The target is an OmpA family protein from Spirosoma, possibly a single domain of it. Its binding site consists of two loop segments and the start of a helix, and the binder is a 92-residue miniprotein that meets it with β-strands and loops.

Target sequence: MLIAPKGEPTQLKSIRFAQSKPELLPESQAELDQLLAFMNGNPKAEIELAGHTDNQGNFEENVQLSRLRVEAVKEYLVRNGIAASRVTAKGYGPSRPIASNNHEETRRLNRRVEFTVTKE

Starting binder sequence: EVEIELFREGGGIGVIKSDDFYIVLATPHEDPELLEVNLYKRKNGSFYFEEDKEFKLSYYDVLIEALKNFAGSYEDAKKKVLEVEEEEEEEQ

Predicted structure:
């Protein structure tokens, strides 16, 4: 069950993607269904899905990869009945780190997907 | 020309863009008194990661002003911040 205070990012810690690809992996299914249940249980809610990467590699490719990943999450929601207007998908690439990129132990925390309730 | 966007989203506190570089500024959760600077340089039309540098967060304003004053030369701005840091250590 997802608890999502308005305006605060909530991490989707179990949503997983194929390495360097936007393809959702099967282990994501349970959390995708939890997000879907949240959206159905809060029919006025609108959310932003935010994709993030660590600081390695090409900036623009990371922005695109992170965007395509959260667009895949949005597509799941829309296919399962959520109006597209309720979901905004944005890729931030490495521009919004939450942990130090200096060490792999903290850098991995930046490789994440979040959602934020923007309207309720 | 240097474009500076300041904000507070997660640990991110700003991005600075010019024709030659892109900088991400952040305060990591594990050390909120640090300013982490991630530098990207343009290569073949795209920005690639170049350097991760850490300063004390107290030097944030010094770095921002230096980037404005040096027409977006990150190397010159970095030198200025390091000079201020050395001056403060000598005053100890």
């Amino acid at each position: 069950m997802l608890i999502a205070p308005k305006g605060e990012p909530t991490q989707l810690k179990s949503i997983r993607f194929a390495q360097s690809k936007p393809e959702l992996l099967p282990e994501s299914q349970a959390e995708l269904d939890q997000l879907l249940a949240f959206m159905n249980g809060n029919p006025k809610a609108e959310i932003e899905l935010a994709g993030h990467t660590d600081n390695q590699g090409n900036f623009e490719e990371n922005v695109q990869l992170s965007r395509l990943r959260v667009e895949a999450v949005k597509e799941y929601l829309v296919r399962n009945g959520i109006a597209a207007s309720r979901v905004t998908a944005k890729g931030y690439g490495p521009s919004r780190p939450i942990a130090s990129n200096n060490h792999e132990e903290t850098r991995r925390l930046n490789r994440r997907v979040e959602f934020t309730v923007t309207k309720e | 020309e240097v474009e500076i966007e300041l904000f507070r989203e997660g640990g991110g506190i700003g991005v600075i863009k010019s024709d030659d570089f892109y900088i991400v500024l952040a305060t990591p959760h594990e050390d909120p008194e640090l300013l982490e600077v991630n530098l990207y340089k343009r290569k073949n039309g795209s920005f690639y990661f170049e350097e991760d540098k850490e300063f004390k967060l107290s030097y944030y304003d010094v770095l921002i002003e230096a980037l404005k004053n040096f027409a977006g030369s990150y190397e010159d701005a970095k030198k200025k911040v390091l000079e201020v840091e050395e001056e403060e250590e000598e005053e100890q």

On the target, one stretch runs from Asn55 to the helical Phe59 and Glu60, and the other from Pro94 to Asn102. All structures and binding changes here are computed by a model, not measured. Each variant carries mutations in the binder and is compared with the reference, the best design up to that point.

What does N38R do? Binder Asn38, on strand 4, hydrogen-bonds to target Asn55 and Asn101.

Prediction: The variant is predicted to bind far worse, and the model cannot place it reliably. A long, charged arginine probably cannot fit where a small amide links the two target stretches.

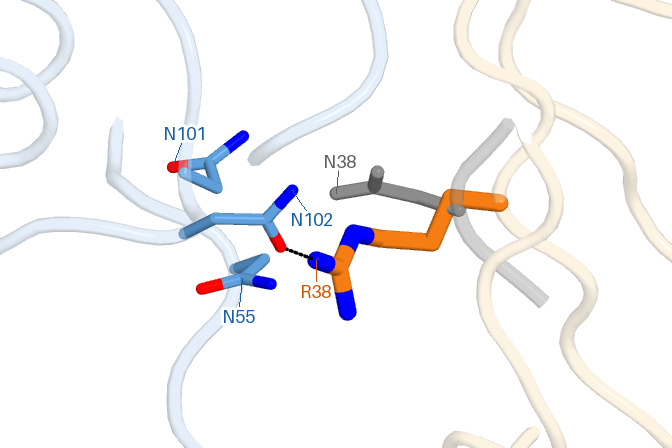
N38R beside target Asn55, Asn101 and Asn102, with the old side chain gray, the new one orange and target residues blue. These views use one predicted model apiece and draw its polar contacts as dashes; the discussion ignores those that don't recur across predictions.

How does R8D fare? Binder Arg8 lies in a loop and has no consistent contact with the target.

Prediction: Predicted affinity increases, and this variant becomes the reference. Asp8 makes no consistent contact either, while binder Glu9 loses its salt bridge to target Arg96 and binder Gly11 its backbone bond to target Pro97. The contacts do not explain the gain, though removing positive charge from a loop near Arg96 may help.

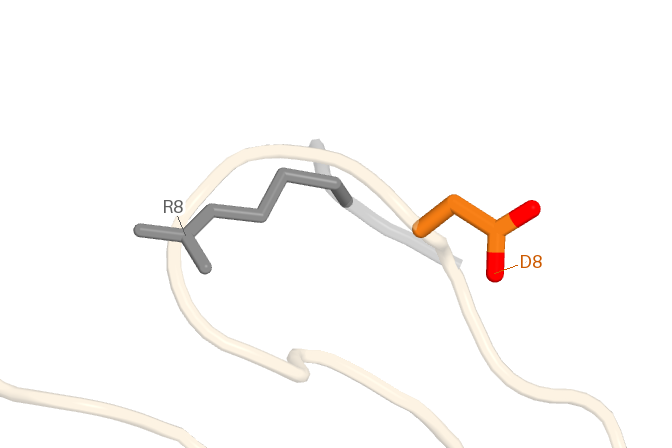
R8D, with the old binder overlaid on the new pose and no target residue near enough to draw.

What follows from G11Q with A26T? Binder loop residue Gly11 now has no stable contact, and Ala26, on strand 3, rests against target Pro97.

Prediction: The effect is predicted to be positive, and both mutations are carried forward. Gln11 grazes target Arg96, and Thr26 packs against target Ser95 and Pro97. Binder residues 29 and 30 gain backbone hydrogen bonds to target Pro97 and Ile98, suggesting a better-seated loop, though neither mutation can be credited alone.

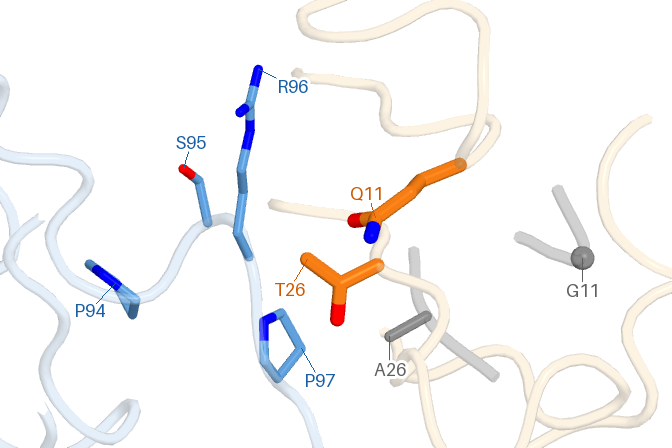
A26T and G11Q beside target Pro94, Ser95, Arg96 and Pro97.

What about Y22D, F47Y and E54Y together? Binder Tyr22, on strand 3, packs against target Phe59. On strand 5, Phe47 bonds through its backbone to target Phe59 and Glu60, while Glu54 hydrogen-bonds to target Ser100 and touches Asn102.

Prediction: Predicted affinity decreases sharply. Tyr47 keeps the backbone bonds and Tyr54 bonds to the backbone of target Asn102, but Asp22 gives up the Phe59 packing and sits near target Glu60. Repulsion between these like charges is a plausible contributor.

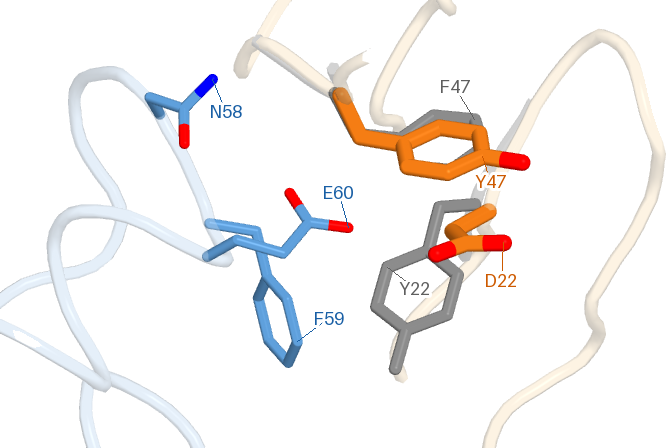
F47Y and Y22D beside target Asn58, Phe59 and Glu60.

What happens with E36L? Binder Glu36, on strand 4, hydrogen-bonds to target Asn101 and to the backbone of Asn101 and Asn102.

Prediction: This variant is predicted to bind much worse. Leu36 touches only target Ser100, and binder His29 loses its backbone bond to target Pro97. A bulky hydrophobic group may suit this polar loop poorly and disturb neighboring contacts.

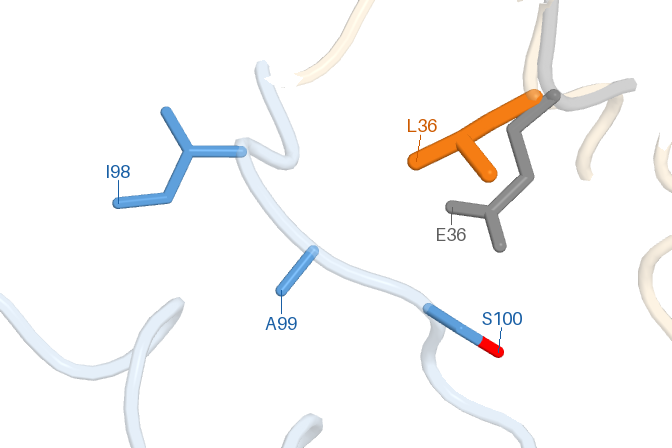
E36L near target Ile98, Ala99 and Ser100, with the old binder overlaid on the new pose.

How do D8E, E30L and E36Q combine? In the reference, binder Asp8 now forms a salt bridge with target Arg96, loop residue Glu30 packs on and backbone-bonds to target Ile98, and Glu36 bonds to target Asn101 and Asn102.

Prediction: The predicted effect is negative. Leu30 keeps the Ile98 contacts, but Glu8 loses the salt bridge and Gln36 merely rests against target Ser100. Either polar loss could contribute.

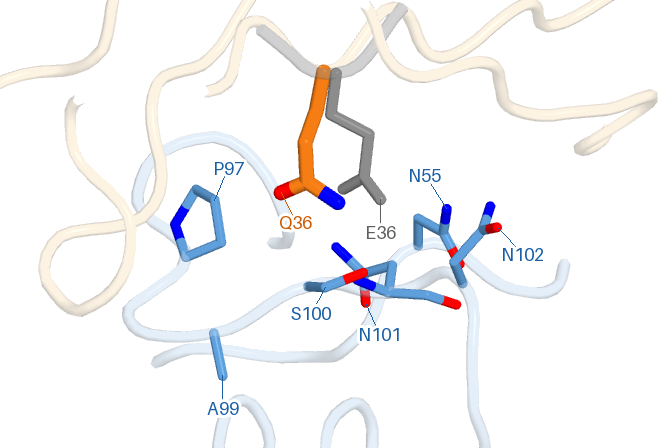
E36Q with target Ser100, Asn101, Asn102 and nearby residues.

What comes of E36A with F49H? Binder Glu36 bonds to target Asn101 and Asn102, while Phe49, on strand 5, lies across target Asn55 to Gly57 and backbone-bonds to Gly57.

Prediction: There is a large decrease in predicted affinity. Ala36 makes no lasting contact, and His49 hydrogen-bonds to target Asn55 but loses Gln56 and Gly57. The phenyl ring may cover this loop better, although the two mutations cannot be separated.

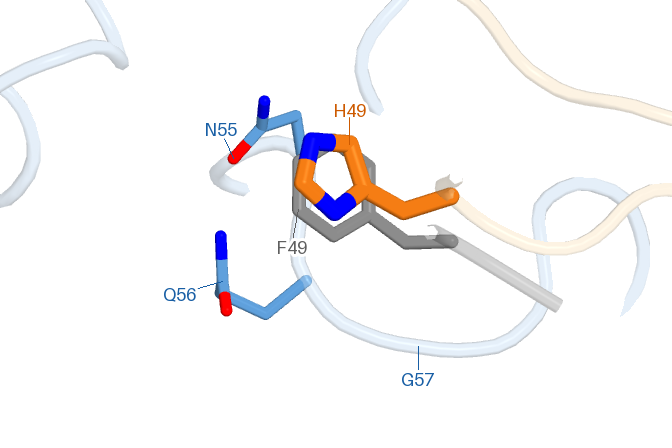
F49H beside target Asn55, Gln56 and Gly57.

Where do H29I, Y40H and S46N lead? Binder loop residue His29 backbone-bonds to target Pro97 and touches Ile98. Tyr40, on strand 4, bonds to the backbone of target Asn55 and packs on Phe59, and Ser46, on strand 5, hydrogen-bonds to target Asn58 and Glu60.

Prediction: The variant is predicted to bind far worse. Ile29 shifts its backbone bond to target Ile98, His40 keeps only the Phe59 contact, and Asn46 touches Asn58 without bonding. Histidine is probably too short to replace tyrosine's hydroxyl, one of several possible causes.

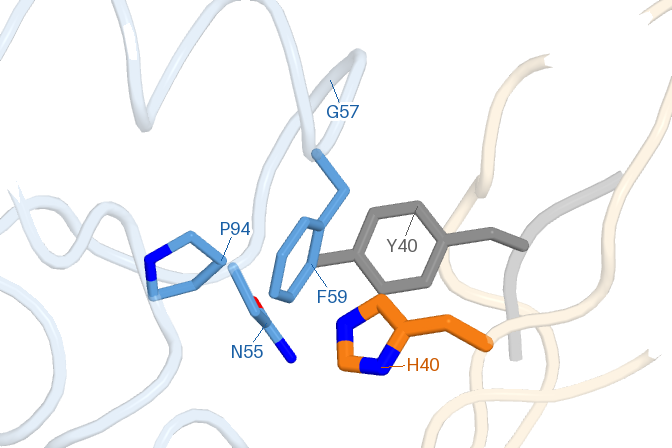
Y40H among target Asn55, Gly57, Phe59 and Pro94.

What is the effect of G12L with H29S? Binder loop residue Gly12 has no consistent contact, and His29 engages target Pro97 and Ile98.

Prediction: The pair is predicted to bind better and becomes the reference. Leu12 packs against target Ser95, while Ser29 leaves Ile98 but keeps the Pro97 bond, which uses only backbone atoms. The added packing may contribute, but it is not tested alone.

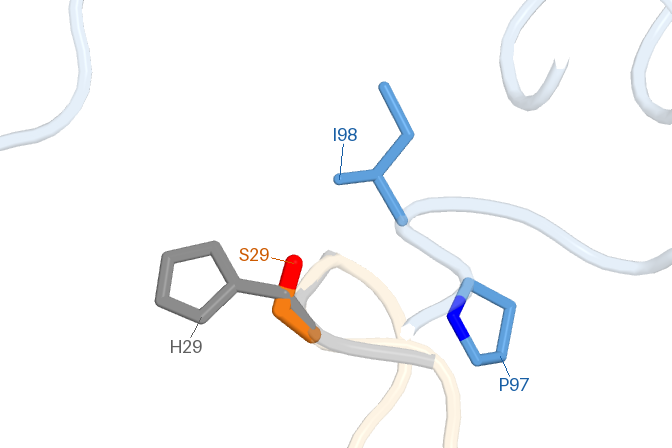
H29S beside target Pro97 and Ile98.

How do Q11Y and E36R fare? Binder Gln11 now packs against target Arg96, and Glu36 bonds to target Asn101 and Asn102.

Prediction: The predicted effect is strongly negative, with no dependable binding pose. Greater bulk at either position, or the charge reversal at 36, could be responsible.

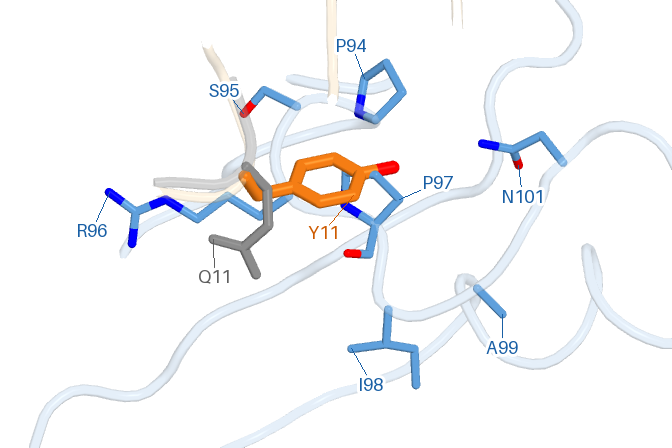
Q11Y near target Pro94 to Ala99 and Asn101, with the variant overlaid on the earlier pose.

What do E36Q, Y40R and D52N do? Binder Glu36 contacts target Asn101 and Asn102, Tyr40 contacts target Asn55 and Phe59, and Asp52, on strand 5, hydrogen-bonds to target Asn55 and Asn102.

Prediction: Predicted affinity decreases greatly, and the model settles on no convincing complex. The variant removes two acids and puts a positive charge in place of a ring, which may upset both packing and hydrogen bonding.

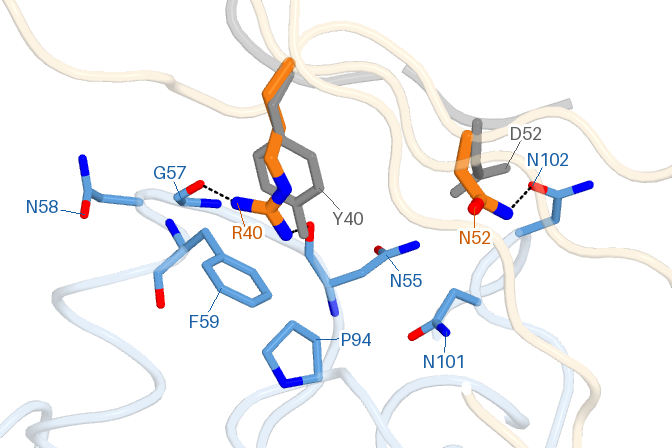
Y40R and D52N near target Asn55, Phe59, Asn101 and Asn102.

What if Q11Y is paired with E30F? Binder Gln11 touches target Arg96, and Glu30 packs on and backbone-bonds to target Ile98.

Prediction: This variant is predicted to bind much worse. Tyr11 reaches target Arg96 and Pro97, and Phe30 reaches Ile98 and Ala99, but the backbone bond to Ile98 disappears. The large rings may gain surface contact at the expense of backbone alignment.

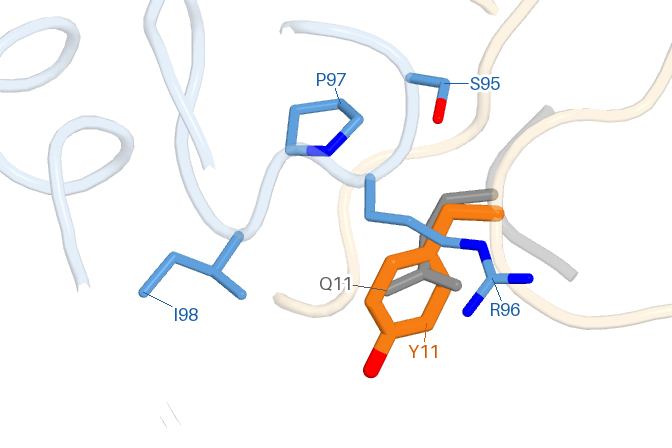
Q11Y beside target Ser95, Arg96, Pro97 and Ile98.

What follows from S29D with E36I? Binder Ser29 backbone-bonds to target Pro97, and Glu36 bonds to target Asn101 and Asn102.

Prediction: The effect is predicted to be strongly negative, and no reliable pose emerges. Isoleucine may fit poorly, as leucine seems to, but the new charge at 29 could also matter.

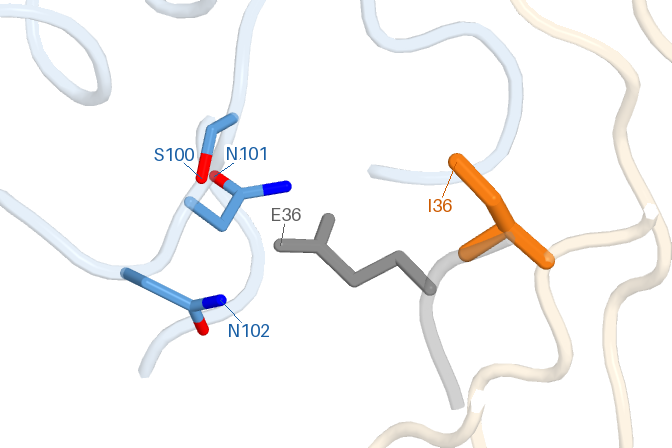
E36I beside target Ser100, Asn101 and Asn102.

How about E30I with D31K? Binder Glu30 packs on and backbone-bonds to target Ile98, which the neighboring Asp31 only brushes.

Prediction: Predicted affinity decreases. Ile30 keeps its hold on Ile98 and adds target Ala99, while Lys31 makes no stable contact. These contacts do not account for the decline, though the loop's lost negative charge might.

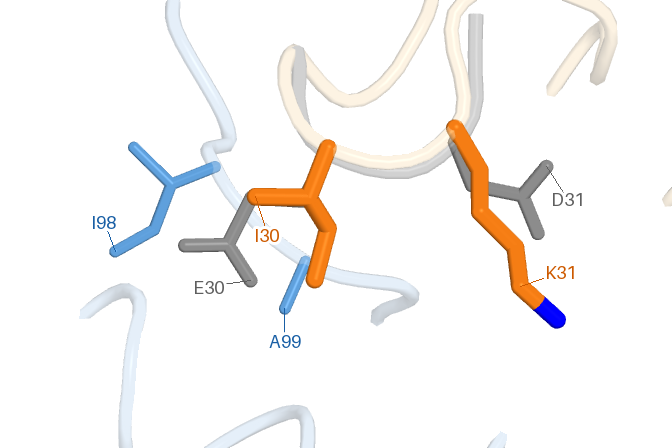
E30I and D31K beside target Ile98 and Ala99.

What results from Y22L, E30D and Y48W? Binder Tyr22 packs against target Phe59, Glu30 engages target Ile98, and Tyr48, on strand 5, touches and hydrogen-bonds to target Asn58.

Prediction: The variant is predicted to bind better and becomes the reference. Leu22 preserves the Phe59 packing, Asp30 keeps the Ile98 contacts and adds Ala99, and Trp48 covers target Gly57 and Asn58. Broader packing may outweigh the hydrogen bonds lost from binder Tyr48 to Asn58 and Ser46 to Glu60, though no mutation is isolated.

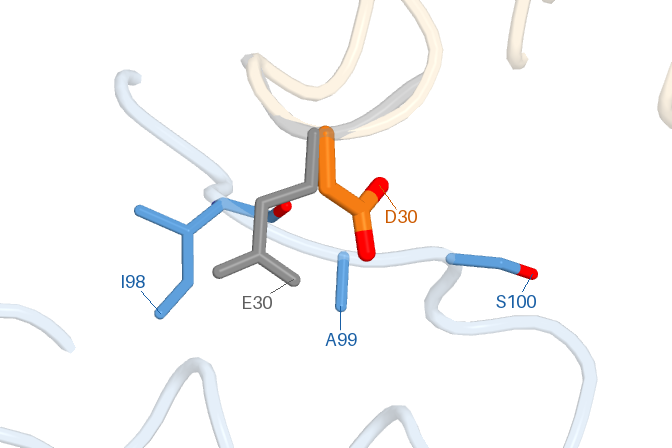
E30D beside target Ile98, Ala99 and Ser100.

What does E36T do? Binder Glu36 still hydrogen-bonds to target Asn101 and Asn102.

Prediction: Predicted affinity is about unchanged, and the reference stays. Thr36 makes no consistent contact, so the glutamate's bonds appear dispensable in this background. Leucine's earlier penalty may therefore reflect its bulk and hydrophobicity, or the different reference.

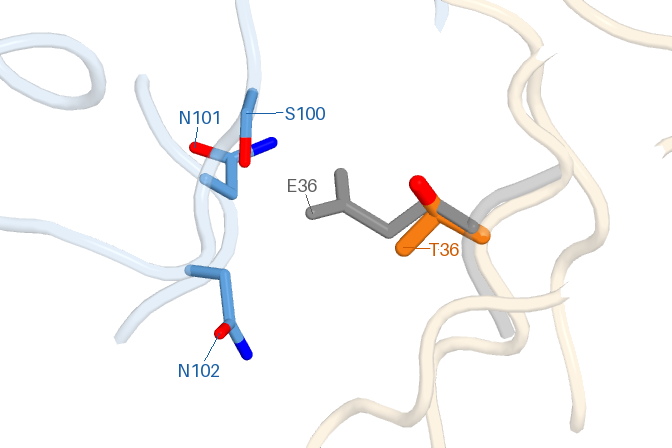
E36T beside target Ser100, Asn101 and Asn102.

What happens with D52M and E54I? Binder Asp52 hydrogen-bonds to target Asn55 and Asn102, while Glu54 bonds to target Ser100 and touches Asn102.

Prediction: The predicted effect is roughly neutral, so neither mutation is kept. Met52 packs against target Asn101 and Asn102, Ile54 touches Asn102, and binder Glu36 loses most of its contacts. Packing may compensate for the missing hydrogen bonds here.

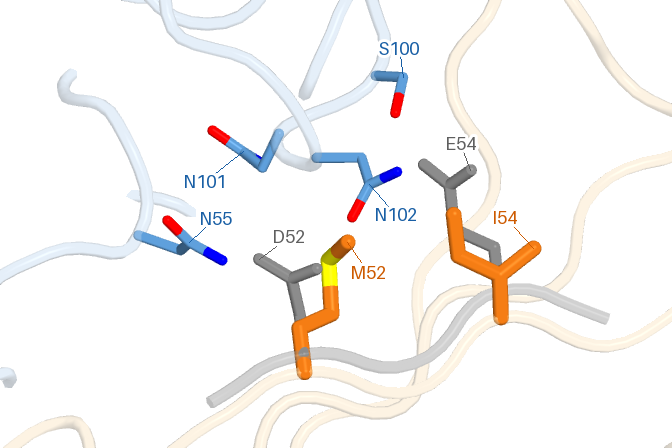
D52M and E54I near target Asn55, Ser100, Asn101 and Asn102.

The best design overall carries R8D, G11Q, G12L, Y22L, A26T, H29S, E30D and Y48W. It is predicted to bind far better than the starting binder, with a confidently modelled interface.

Final binder sequence: EVEIELFDEGQLIGVIKSDDFLIVLTTPSDDPELLEVNLYKRKNGSFWFEEDKEFKLSYYDVLIEALKNFAGSYEDAKKKVLEVEEEEEEEQ

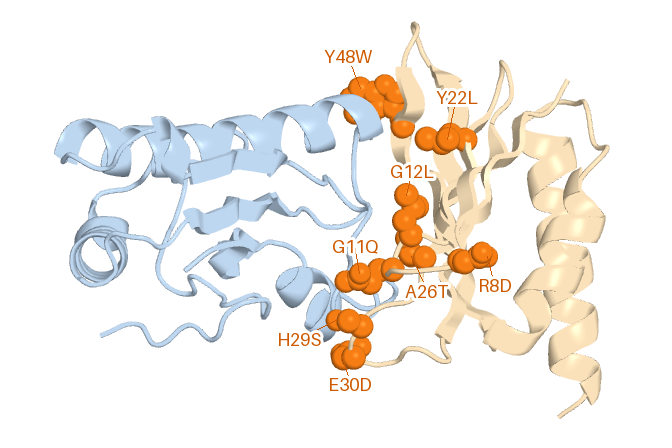
The final complex, with the target pale blue, the binder pale orange and side chains changed from the start as orange spheres.

Along target Asn55 to Glu60, the predictions favor backbone hydrogen bonds from binder Phe47 and Phe49, aromatic cover from Trp48 and Phe49, and a nonpolar contact with target Phe59 from position 22. Binder Asn38 supplies a compact amide, and Tyr40 a ring with a hydroxyl, both bonding to target Asn55.

Along target Ser95 to Ala99, they favor packing from binder Gln11, Leu12 and Thr26, backbone bonds from Ser29 and Asp30, and aspartate over arginine at position 8. Near target Ser100 to Asn102 there is more freedom: binder position 36 accepts glutamate or threonine, and 52 and 54 tolerate a hydrophobic pair.

The predictions argue most clearly against arginine at binder position 38 and leucine at 36. With less certainty, because these mutations come in combinations, they disfavor an acid at 22 near target Glu60, large rings at 11 and 30, hydrophobic residues at 30, and replacing Tyr40 or Phe49.